# Substitutions in an antibody Fv against a plasmid stabilization protein

The target was a plasmid stabilization protein from the Patescibacteria group, possibly a single domain of it. The binding site spanned strands, neighboring helices and loops, combining hydrophobic and charged side chains.

Target sequence: MYSVFFTSKAEKDLEKIAKKDVKNTLQKVSKLTYPFPNNLDIKPISGVNSFFRLRSGRIRALFEADKTKNEIWIRKVGYRGGIYKF

Starting antibody Fv: VH: QVQLVQSGPEVKKPGASVKVSCKASGYISTVYIISWVRQAPGQGLEWLGWINPYFGTTNYAQKFQGRVTMTTDTSTSTASMELRSLRSDDTAVYYCARILVGDDDSNSPHKKLGLDPWGQGTLVTVSS VL: DIQMTQSPVSLSASVGDRVTITCRASQSISSYLNWYQQKPGRAPKLLIYYASNLHTGGPSRFSGRGSETEFSLTISSLQPEDFATYYCQQDYSTPYTFGQGTKLEIK

In silico complex, binder last:
């Protein structure tokens, strides 16, 4: 069983997103575990261990899976064009 | 500033149940997590579990599995903890506290930053 | 479960003293170790997080160090308001266990 956490950055990101999109994204995020559910649109991020992208309509959630601690950390949430800027 | 305000003290008999509530006031994120911790008189701190108020997902300490239920009401920003089948050694002050989380700018690993703030505590007394 | 063992269990010291409290984990917890201060009748207060970071508003005389299994909290010059009970806590993996506490008393 994996625990899902949000970084403070990701918490702030949610405030910038329309409420309907937040609700839909969080519903999918609540299902995150490892192994990843087949019904979620998840892709690994090239060149970075344990980093993944969840798609929810126009929204992307960048997350890290820590298999050592059984934790998933949501690091950024936003529209596709902005999410990959650090 | 976030404050956590808990329900008042309770006196119960062995075998009964108790429900302690914890209301967040002030500015709080949609996805904050509440831990519950107890302290028997003159004793140390014991972690019971956490709940994510938005998802209702929980993680209970194995010692309390089967006796504890944590719930939320997001419309009132309230988390609750129910402990069933009470025994005299469940007499304690029960605290709620938020898991503080850090920022991970500059590729720093994300971190749990401990428990802050804490509620004021709720004394639960279990006696015949 | 990860056991957290504090030493000493209690300590008497004078204002101005340098004191060190230790905390040992039964397995490696990286640096996922927090320290709390608790005064009688009050809720614990976060003092140090992630082994060595002073929480906002905490006095600079408090410092933490350590990693893996061995951790310490140091008060460089004890003040009257520092007489309290101190707890370490690991938040590496659930259950997020606490040490048994160290009571710091005025000599």
């Amino acid at each position: 069983m994996y625990s899902v956490f949000f970084t403070s950055k990701a918490e702030k990101d949610l405030e910038k997103i329309a409420k309907k999109d937040v609700k839909n994204t969080l519903q999918k995020v609540s299902k995150l575990t490892y192994p990843f559910p087949n019904n979620l649109d998840i892709k690994p991020i090239s060149g970075v261990n344990s980093f993944f992208r969840l798609r929810s309509g126009r929204i992307r959630a960048l997350f890290e899976a820590d298999k050592t601690k059984n934790e998933i950390w949501i690091r950024k949430v936003g529209y596709r064009g902005g999410i990959y800027k650090f | 500033q976030v404050q956590l305000v808990q329900s008042g003290p309770e006196v119960k008999k062995p075998g009964a149940s108790v429900k302690v509530s914890c209301k967040a006031s002030g500015y709080i994120s949609t996805v904050y997590i509440i831990s519950w911790v107890r302290q028997a008189p003159g004793q140390g701190l014991e972690w019971l579990g956490w709940i994510n108020p938005y998802f209702g997902t929980t993680n209970y300490a194995q010692k309390f599995q089967g006796r504890v239920t944590m719930t939320t009401d997001t419309s009132t920003s309230t988390a609750s903890m129910e402990l069933r089948s009470l025994r005299s050694d469940d007499t304690a002050v029960y605290y709620c506290a938020r898991i503080l989380v850090g920022d991970d700018d500059s590729n720093s690993p994300h971190k749990k930053l401990g428990l802050d703030p804490w509620g004021q505590g709720t004394l639960v007394t279990v006696s015949s | 479960d990860i056991q957290m063992t504090q030493s000493p269990v209690s300590l008497s010291a004078s204002v101005g003293d340098r004191v060190t409290i230790t905390c040992r984990a039964s397995q490696s917890i990286s640096s996922y170790l927090n320290w709390y201060q608790q005064k009688p009748g009050r809720a614990p207060k976060l003092l140090i997080y992630y082994a060595s970071n002073l929480h906002t508003g905490g006095p600079s005389r408090f410092s933490g160090r350590g990693s893996e299994t061995e951790f310490s909290l140091t008060i460089s010059s004890l003040q009257p308001e520092d007489f309290a009970t101190y707890y370490c806590q690991q938040d590496y993996s659930t259950p997020y266990t606490f040490g048994q506490g160290t009571k710091l008393e005025i000599k």

The structures were computed, and every effect on binding is a prediction drawn from them rather than a measurement. Residues are numbered sequentially along each chain, not by an antibody convention. Each step compared one substitution with the parent, the best design up to that point.

## 1. Heavy-chain G102P

Heavy-chain G102P, in CDR-H3, was predicted to weaken binding. The glycine had formed a backbone-to-backbone hydrogen bond with target S8. Proline lacks an amide hydrogen and restricts the backbone, so it may have disrupted this pairing, but the variant could not be modeled reliably. The parent was kept.

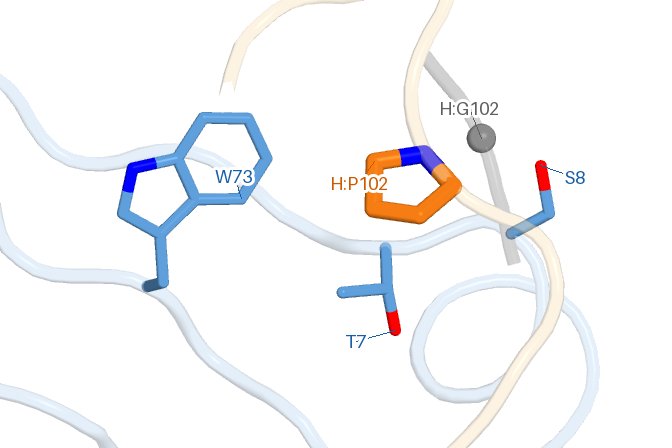
Heavy-chain G102P, with the old residue in gray, the new one in orange, and target T7, S8 and W73 in blue. Each close-up shows one of several predicted models, with close polar atoms joined by dashes; only those that persist from model to model count as bonds in the text.

## 2. Heavy-chain V101T

Predicted binding was about the same with heavy-chain V101T, also in CDR-H3. Threonine, similar in shape to valine, preserved the packing against target W73 and added a hydrogen bond to the backbone of target F6. The cost of removing water from its hydroxyl may have offset that bond. Valine stayed.

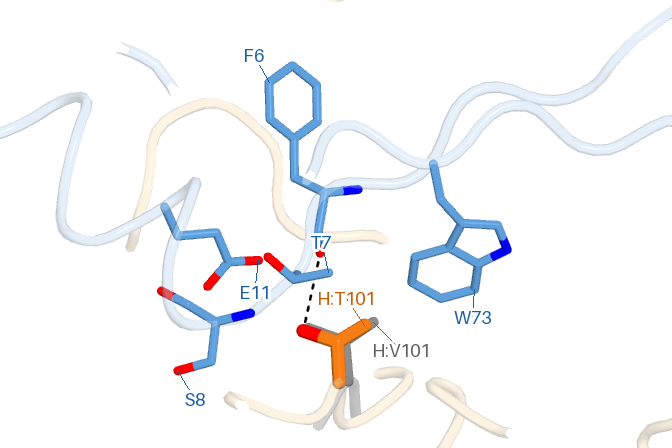
Heavy-chain V101T beside target F6, T7 and W73.

## 3. Heavy-chain S29N

In CDR-H1, heavy-chain S29N was expected to reduce affinity. Serine had hydrogen-bonded to target E11, whereas asparagine only rested against it. The short hydroxyl probably met the carboxylate at a better distance than the longer amide could, and serine was retained.

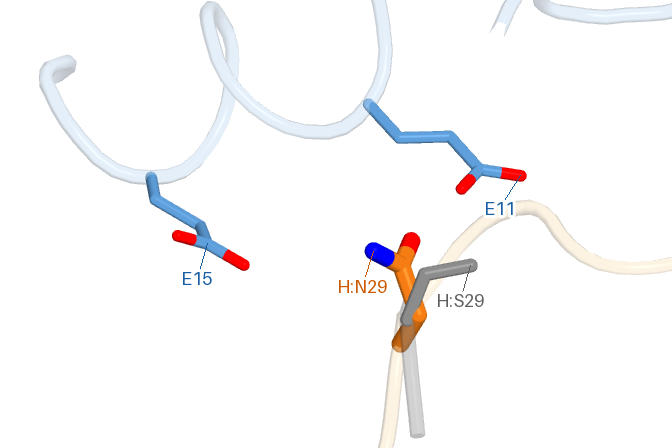
Heavy-chain S29N with target E11 and E15.

## 4. Heavy-chain V101Y

The heavy-chain V101Y variant was predicted to bind far worse and was discarded. Its placement was too uncertain for contacts to be read. Plausibly, the space that valine occupied beside target W73 could not hold a large aromatic ring.

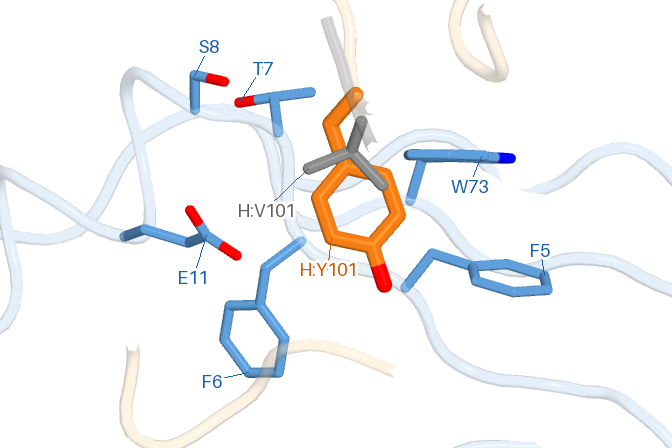
Heavy-chain V101Y near target F5, F6 and W73.

## 5. Heavy-chain N59I

Heavy-chain N59I, in CDR-H2, left predicted affinity essentially unchanged. Asparagine had only grazed target M1 and S3, while isoleucine packed against M1. A hydrophobic contact at a chain terminus, which is often mobile, may be worth little. The substitution was not adopted.

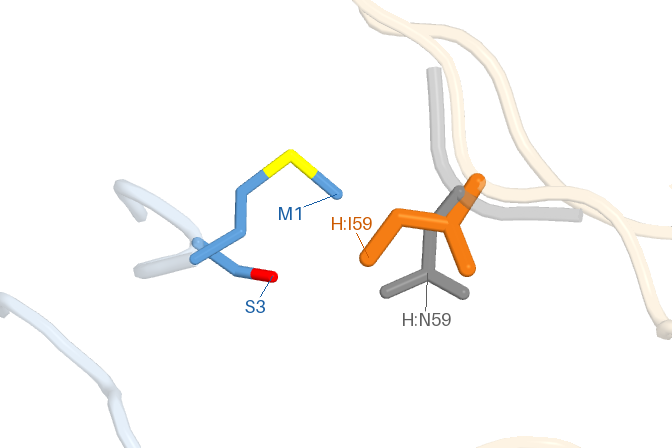
Heavy-chain N59I with target M1 and S3.

## 6. Heavy-chain K111R

Little change in affinity was expected from heavy-chain K111R in CDR-H3. Lysine had scarcely reached target W73; arginine lay against target W73 and K69 and formed a salt bridge with E71. However, it brought positive charge near target K69, and heavy-chain K112 lost its own bridge to E71. The bridge had apparently just changed hands, and the parent stood.

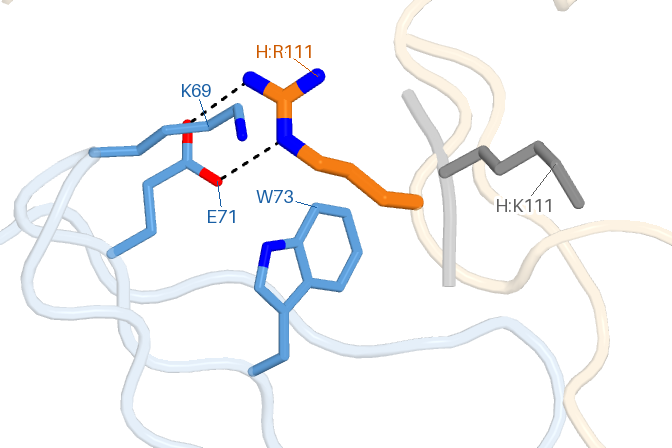
Heavy-chain K111R among target K69, E71 and W73.

## 7. Heavy-chain G102T

With heavy-chain G102T, the Fv was predicted to bind about as well as the parent. The backbone hydrogen bond with target S8 survived, and the new side chain added no contact of its own. Glycine remained.

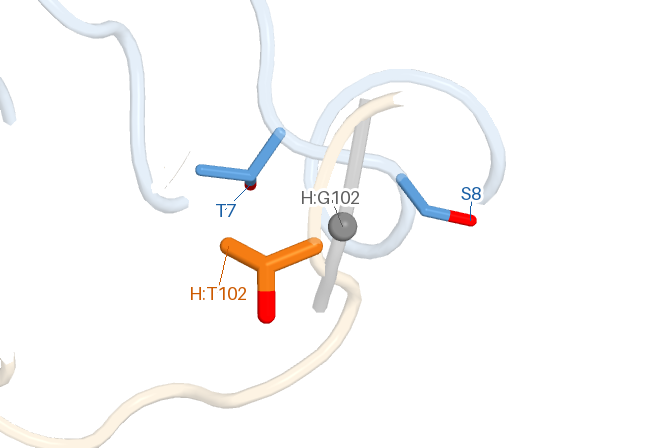
Heavy-chain G102T next to target T7 and S8.

## 8. Heavy-chain V31F

Predicted binding was weaker after heavy-chain V31F in CDR-H1. Valine had nestled among target F6, E11, L14 and L26, but phenylalanine held only L14. The ring seemed too large for this mostly hydrophobic patch, and new CDR-H2 contacts did not compensate. The substitution was dropped.

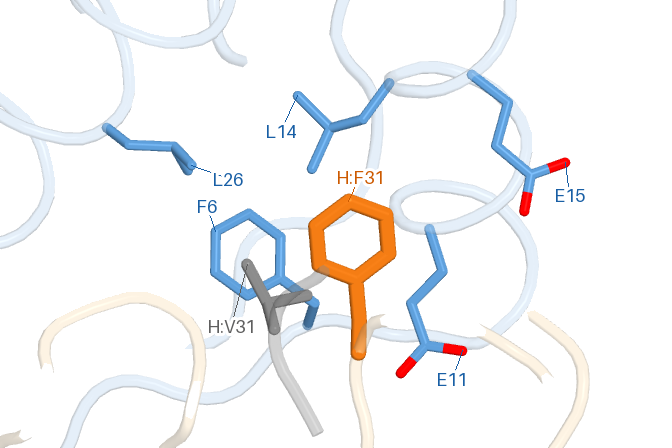
Heavy-chain V31F with target F6, E11, L14 and L26.

## 9. Light-chain Y92S

Light-chain Y92S, in CDR-L3, had little effect on predicted binding. Tyrosine had leaned on target K69, whereas serine merely brushed K69 and E71, suggesting that the ring contributed little. The parent was unchanged.

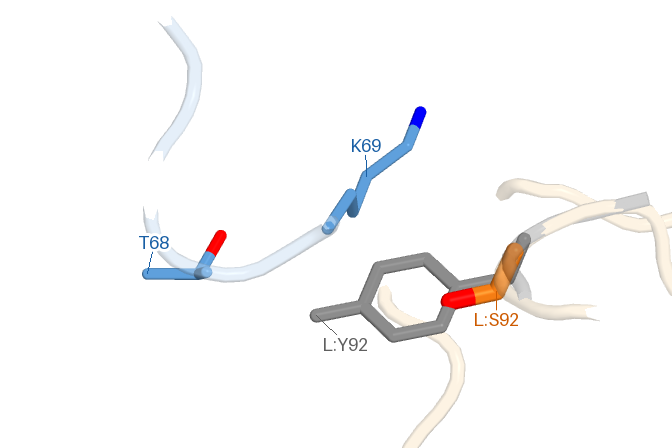
Light-chain Y92S beside target T68 and K69.

## 10. Light-chain Y32W

Expected affinity held roughly steady with light-chain Y32W in CDR-L1. Tryptophan kept the packing against target K69 but lost tyrosine's hydrogen bond to it. That bond was perhaps dispensable, or balanced by new CDR-H3 contacts with target T7 and S8. Tyrosine was kept.

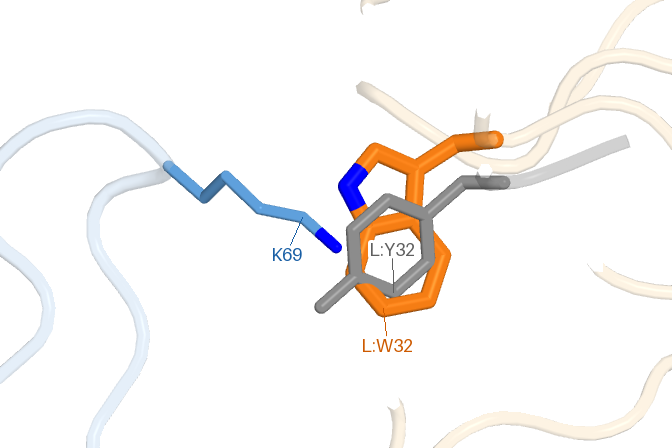
Light-chain Y32W with target K69.

## 11. Heavy-chain G102V

The heavy-chain G102V variant was expected to be a weaker binder and was set aside. Valine lost the backbone pairing with target S8, although heavy-chain V101 gained a bond to that residue. The salt bridge from heavy-chain K112 to target E71 also disappeared, suggesting a shifted loop. Branching alone could not explain this, since threonine had been tolerated.

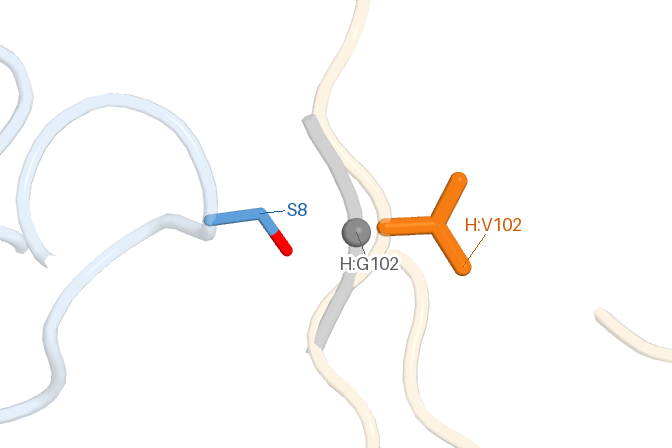
Heavy-chain G102V near target S8.

## 12. Heavy-chain V101H

Heavy-chain V101H was predicted to weaken binding. Histidine still touched target W73, added packing against F5 and hydrogen-bonded to the F6 backbone, so its own contacts did not explain the loss. Together with the threonine and tyrosine results, this suggested a preference for a valine-sized residue. The parent was retained.

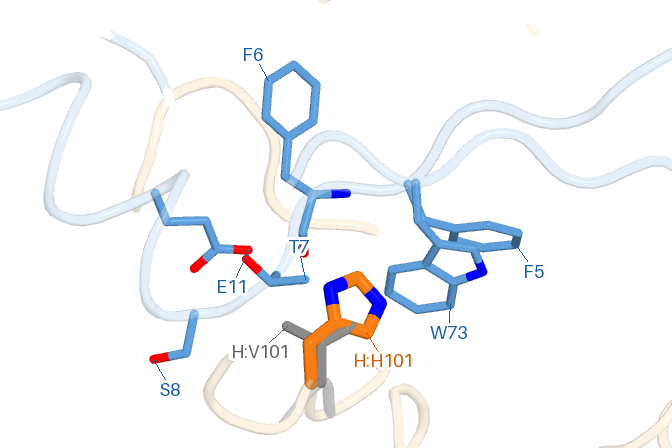
Heavy-chain V101H alongside target F5, F6 and W73.

## 13. Heavy-chain F55L

In CDR-H2, heavy-chain F55L was expected to enhance affinity. Leucine maintained phenylalanine's contacts with target F6, L26, V29 and S30 and also reached V4. A smaller aliphatic side chain may have fitted this largely hydrophobic surface better than a flat ring. Elsewhere, CDR-H3 gained contacts with target T7 and S8.

The backbone of heavy-chain D104 lost its hydrogen bond to target R75, but this had also happened in neutral and unfavorable steps, making it a poor guide. The F55L variant became the parent.

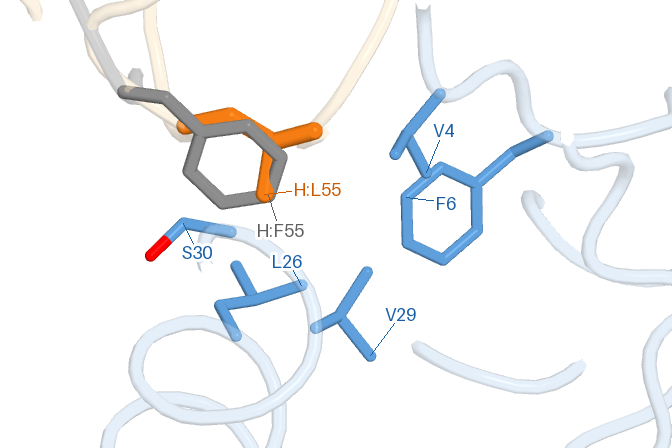
Heavy-chain F55L with target V4, F6, L26, V29 and S30.

## 14. Heavy-chain K112T

The Fv was predicted to bind worse with heavy-chain K112T in CDR-H3. Threonine still packed against target F5 and W73 but could not replace lysine's salt bridge with E71. The missing charge was the likeliest cause, although contacts elsewhere with target T7, S8 and L26 also vanished. Lysine stayed.

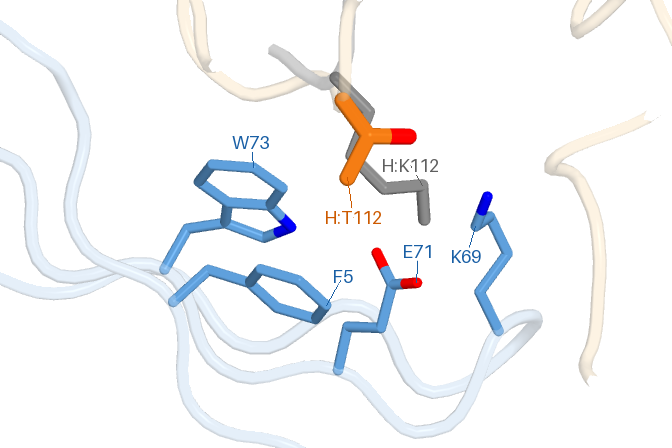
Heavy-chain K112T near target F5, E71 and W73.

## 15. Heavy-chain P53Q

Predicted binding was stronger with heavy-chain P53Q in CDR-H2. Neither residue made lasting contact with the target, and packing was lost between heavy-chain V31 and target E11, and between heavy-chain L55 and target V4 and F6. The contacts thus left the gain unexplained, though removing proline may have relaxed the loop. The substitution joined F55L in the new parent.

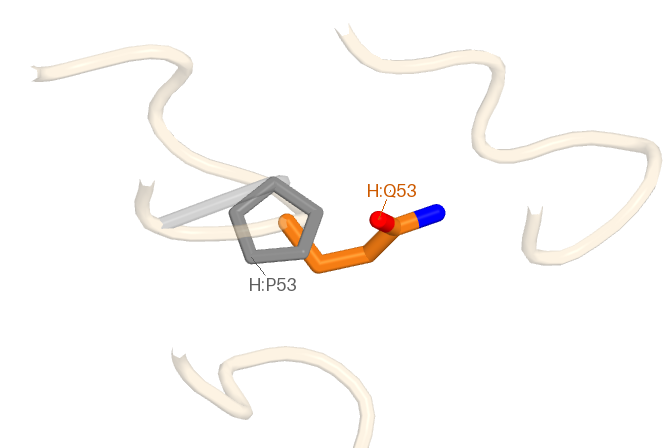
Heavy-chain P53Q, with no target residue near enough to be shown.

## 16. Heavy-chain I33P

Heavy-chain I33P, in CDR-H1, was expected to reduce affinity. Isoleucine had rested against target F5, while proline only skimmed F5 and E11. Shorter reach or a constrained backbone probably outweighed the new contacts of heavy-chain T57 with target S30 and heavy-chain I99 with target F5. Isoleucine was retained.

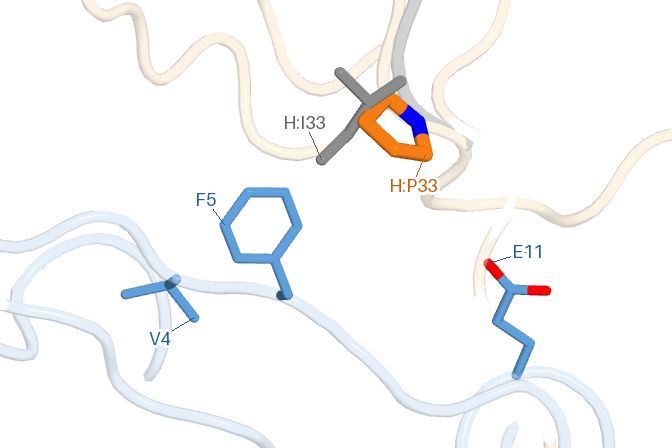
Heavy-chain I33P beside target V4, F5 and E11.

## 17. Heavy-chain G102S

The heavy-chain G102S variant was predicted to bind worse and was not carried forward. The backbone bond with target S8 persisted, and heavy-chain K112 came near the like charge of target K69. That proximity had also existed in the starting design, so the contacts offered no clear explanation. Threonine's earlier neutral result had come on a different parent.

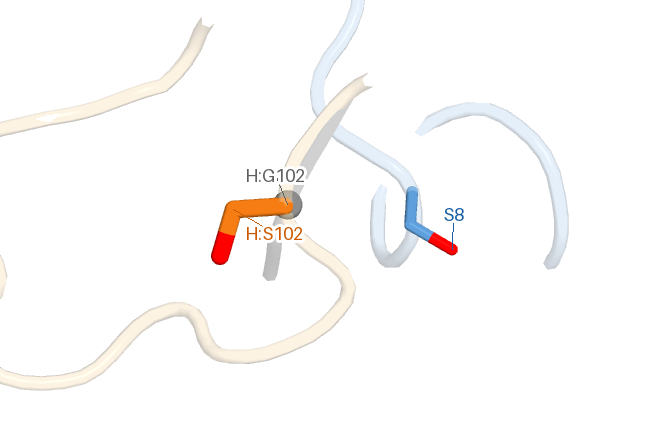
Heavy-chain G102S with target S8.

## The final design

The best design combined heavy-chain F55L+P53Q and was expected to be a far stronger binder than the starting Fv. Its interface was modeled with moderate confidence.

Final sequence: VH: QVQLVQSGPEVKKPGASVKVSCKASGYISTVYIISWVRQAPGQGLEWLGWINQYLGTTNYAQKFQGRVTMTTDTSTSTASMELRSLRSDDTAVYYCARILVGDDDSNSPHKKLGLDPWGQGTLVTVSS VL: DIQMTQSPVSLSASVGDRVTITCRASQSISSYLNWYQQKPGRAPKLLIYYASNLHTGGPSRFSGRGSETEFSLTISSLQPEDFATYYCQQDYSTPYTFGQGTKLEIK

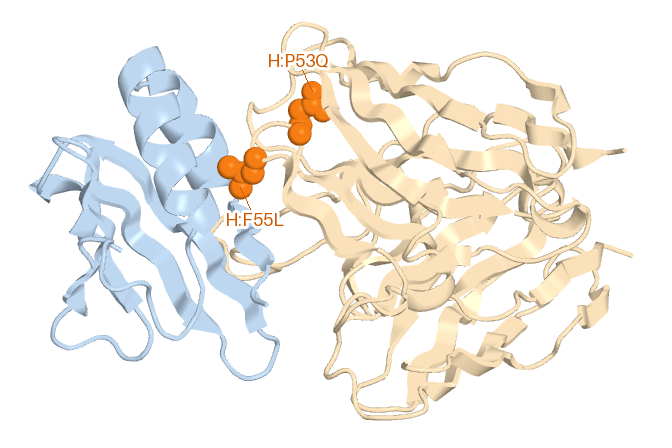
The final complex, with the target in pale blue, the Fv in pale orange, and the side chains changed by heavy-chain F55L+P53Q as orange spheres.

## What this target wants from a binder

The predictions favored an interface carried by the heavy chain, with aliphatic side chains against the target's hydrophobic surface. Heavy-chain V31 met target F6, L14 and L26, while heavy-chain I33, L55 and V101 met target F5, L26 and W73, respectively. Away from direct contact, glutamine was preferred to proline at heavy-chain position 53.

The favored polar groups were a hydroxyl at heavy-chain 29 for target E11, a positive charge at heavy-chain 112 for target E71, and a backbone at heavy-chain 102 paired with target S8. Heavy-chain Y27 and D104 bonded to target E15 and R75, respectively, but were never varied. The light-chain contacts with target K69 tolerated the changes tried.

Within the heavy chain, the predictions argued against rings at 31 or 101, asparagine at 29, proline at 33 and loss of the charge at 112. At 102, only threonine matched glycine among the replacements tried; proline, valine and serine were disfavored.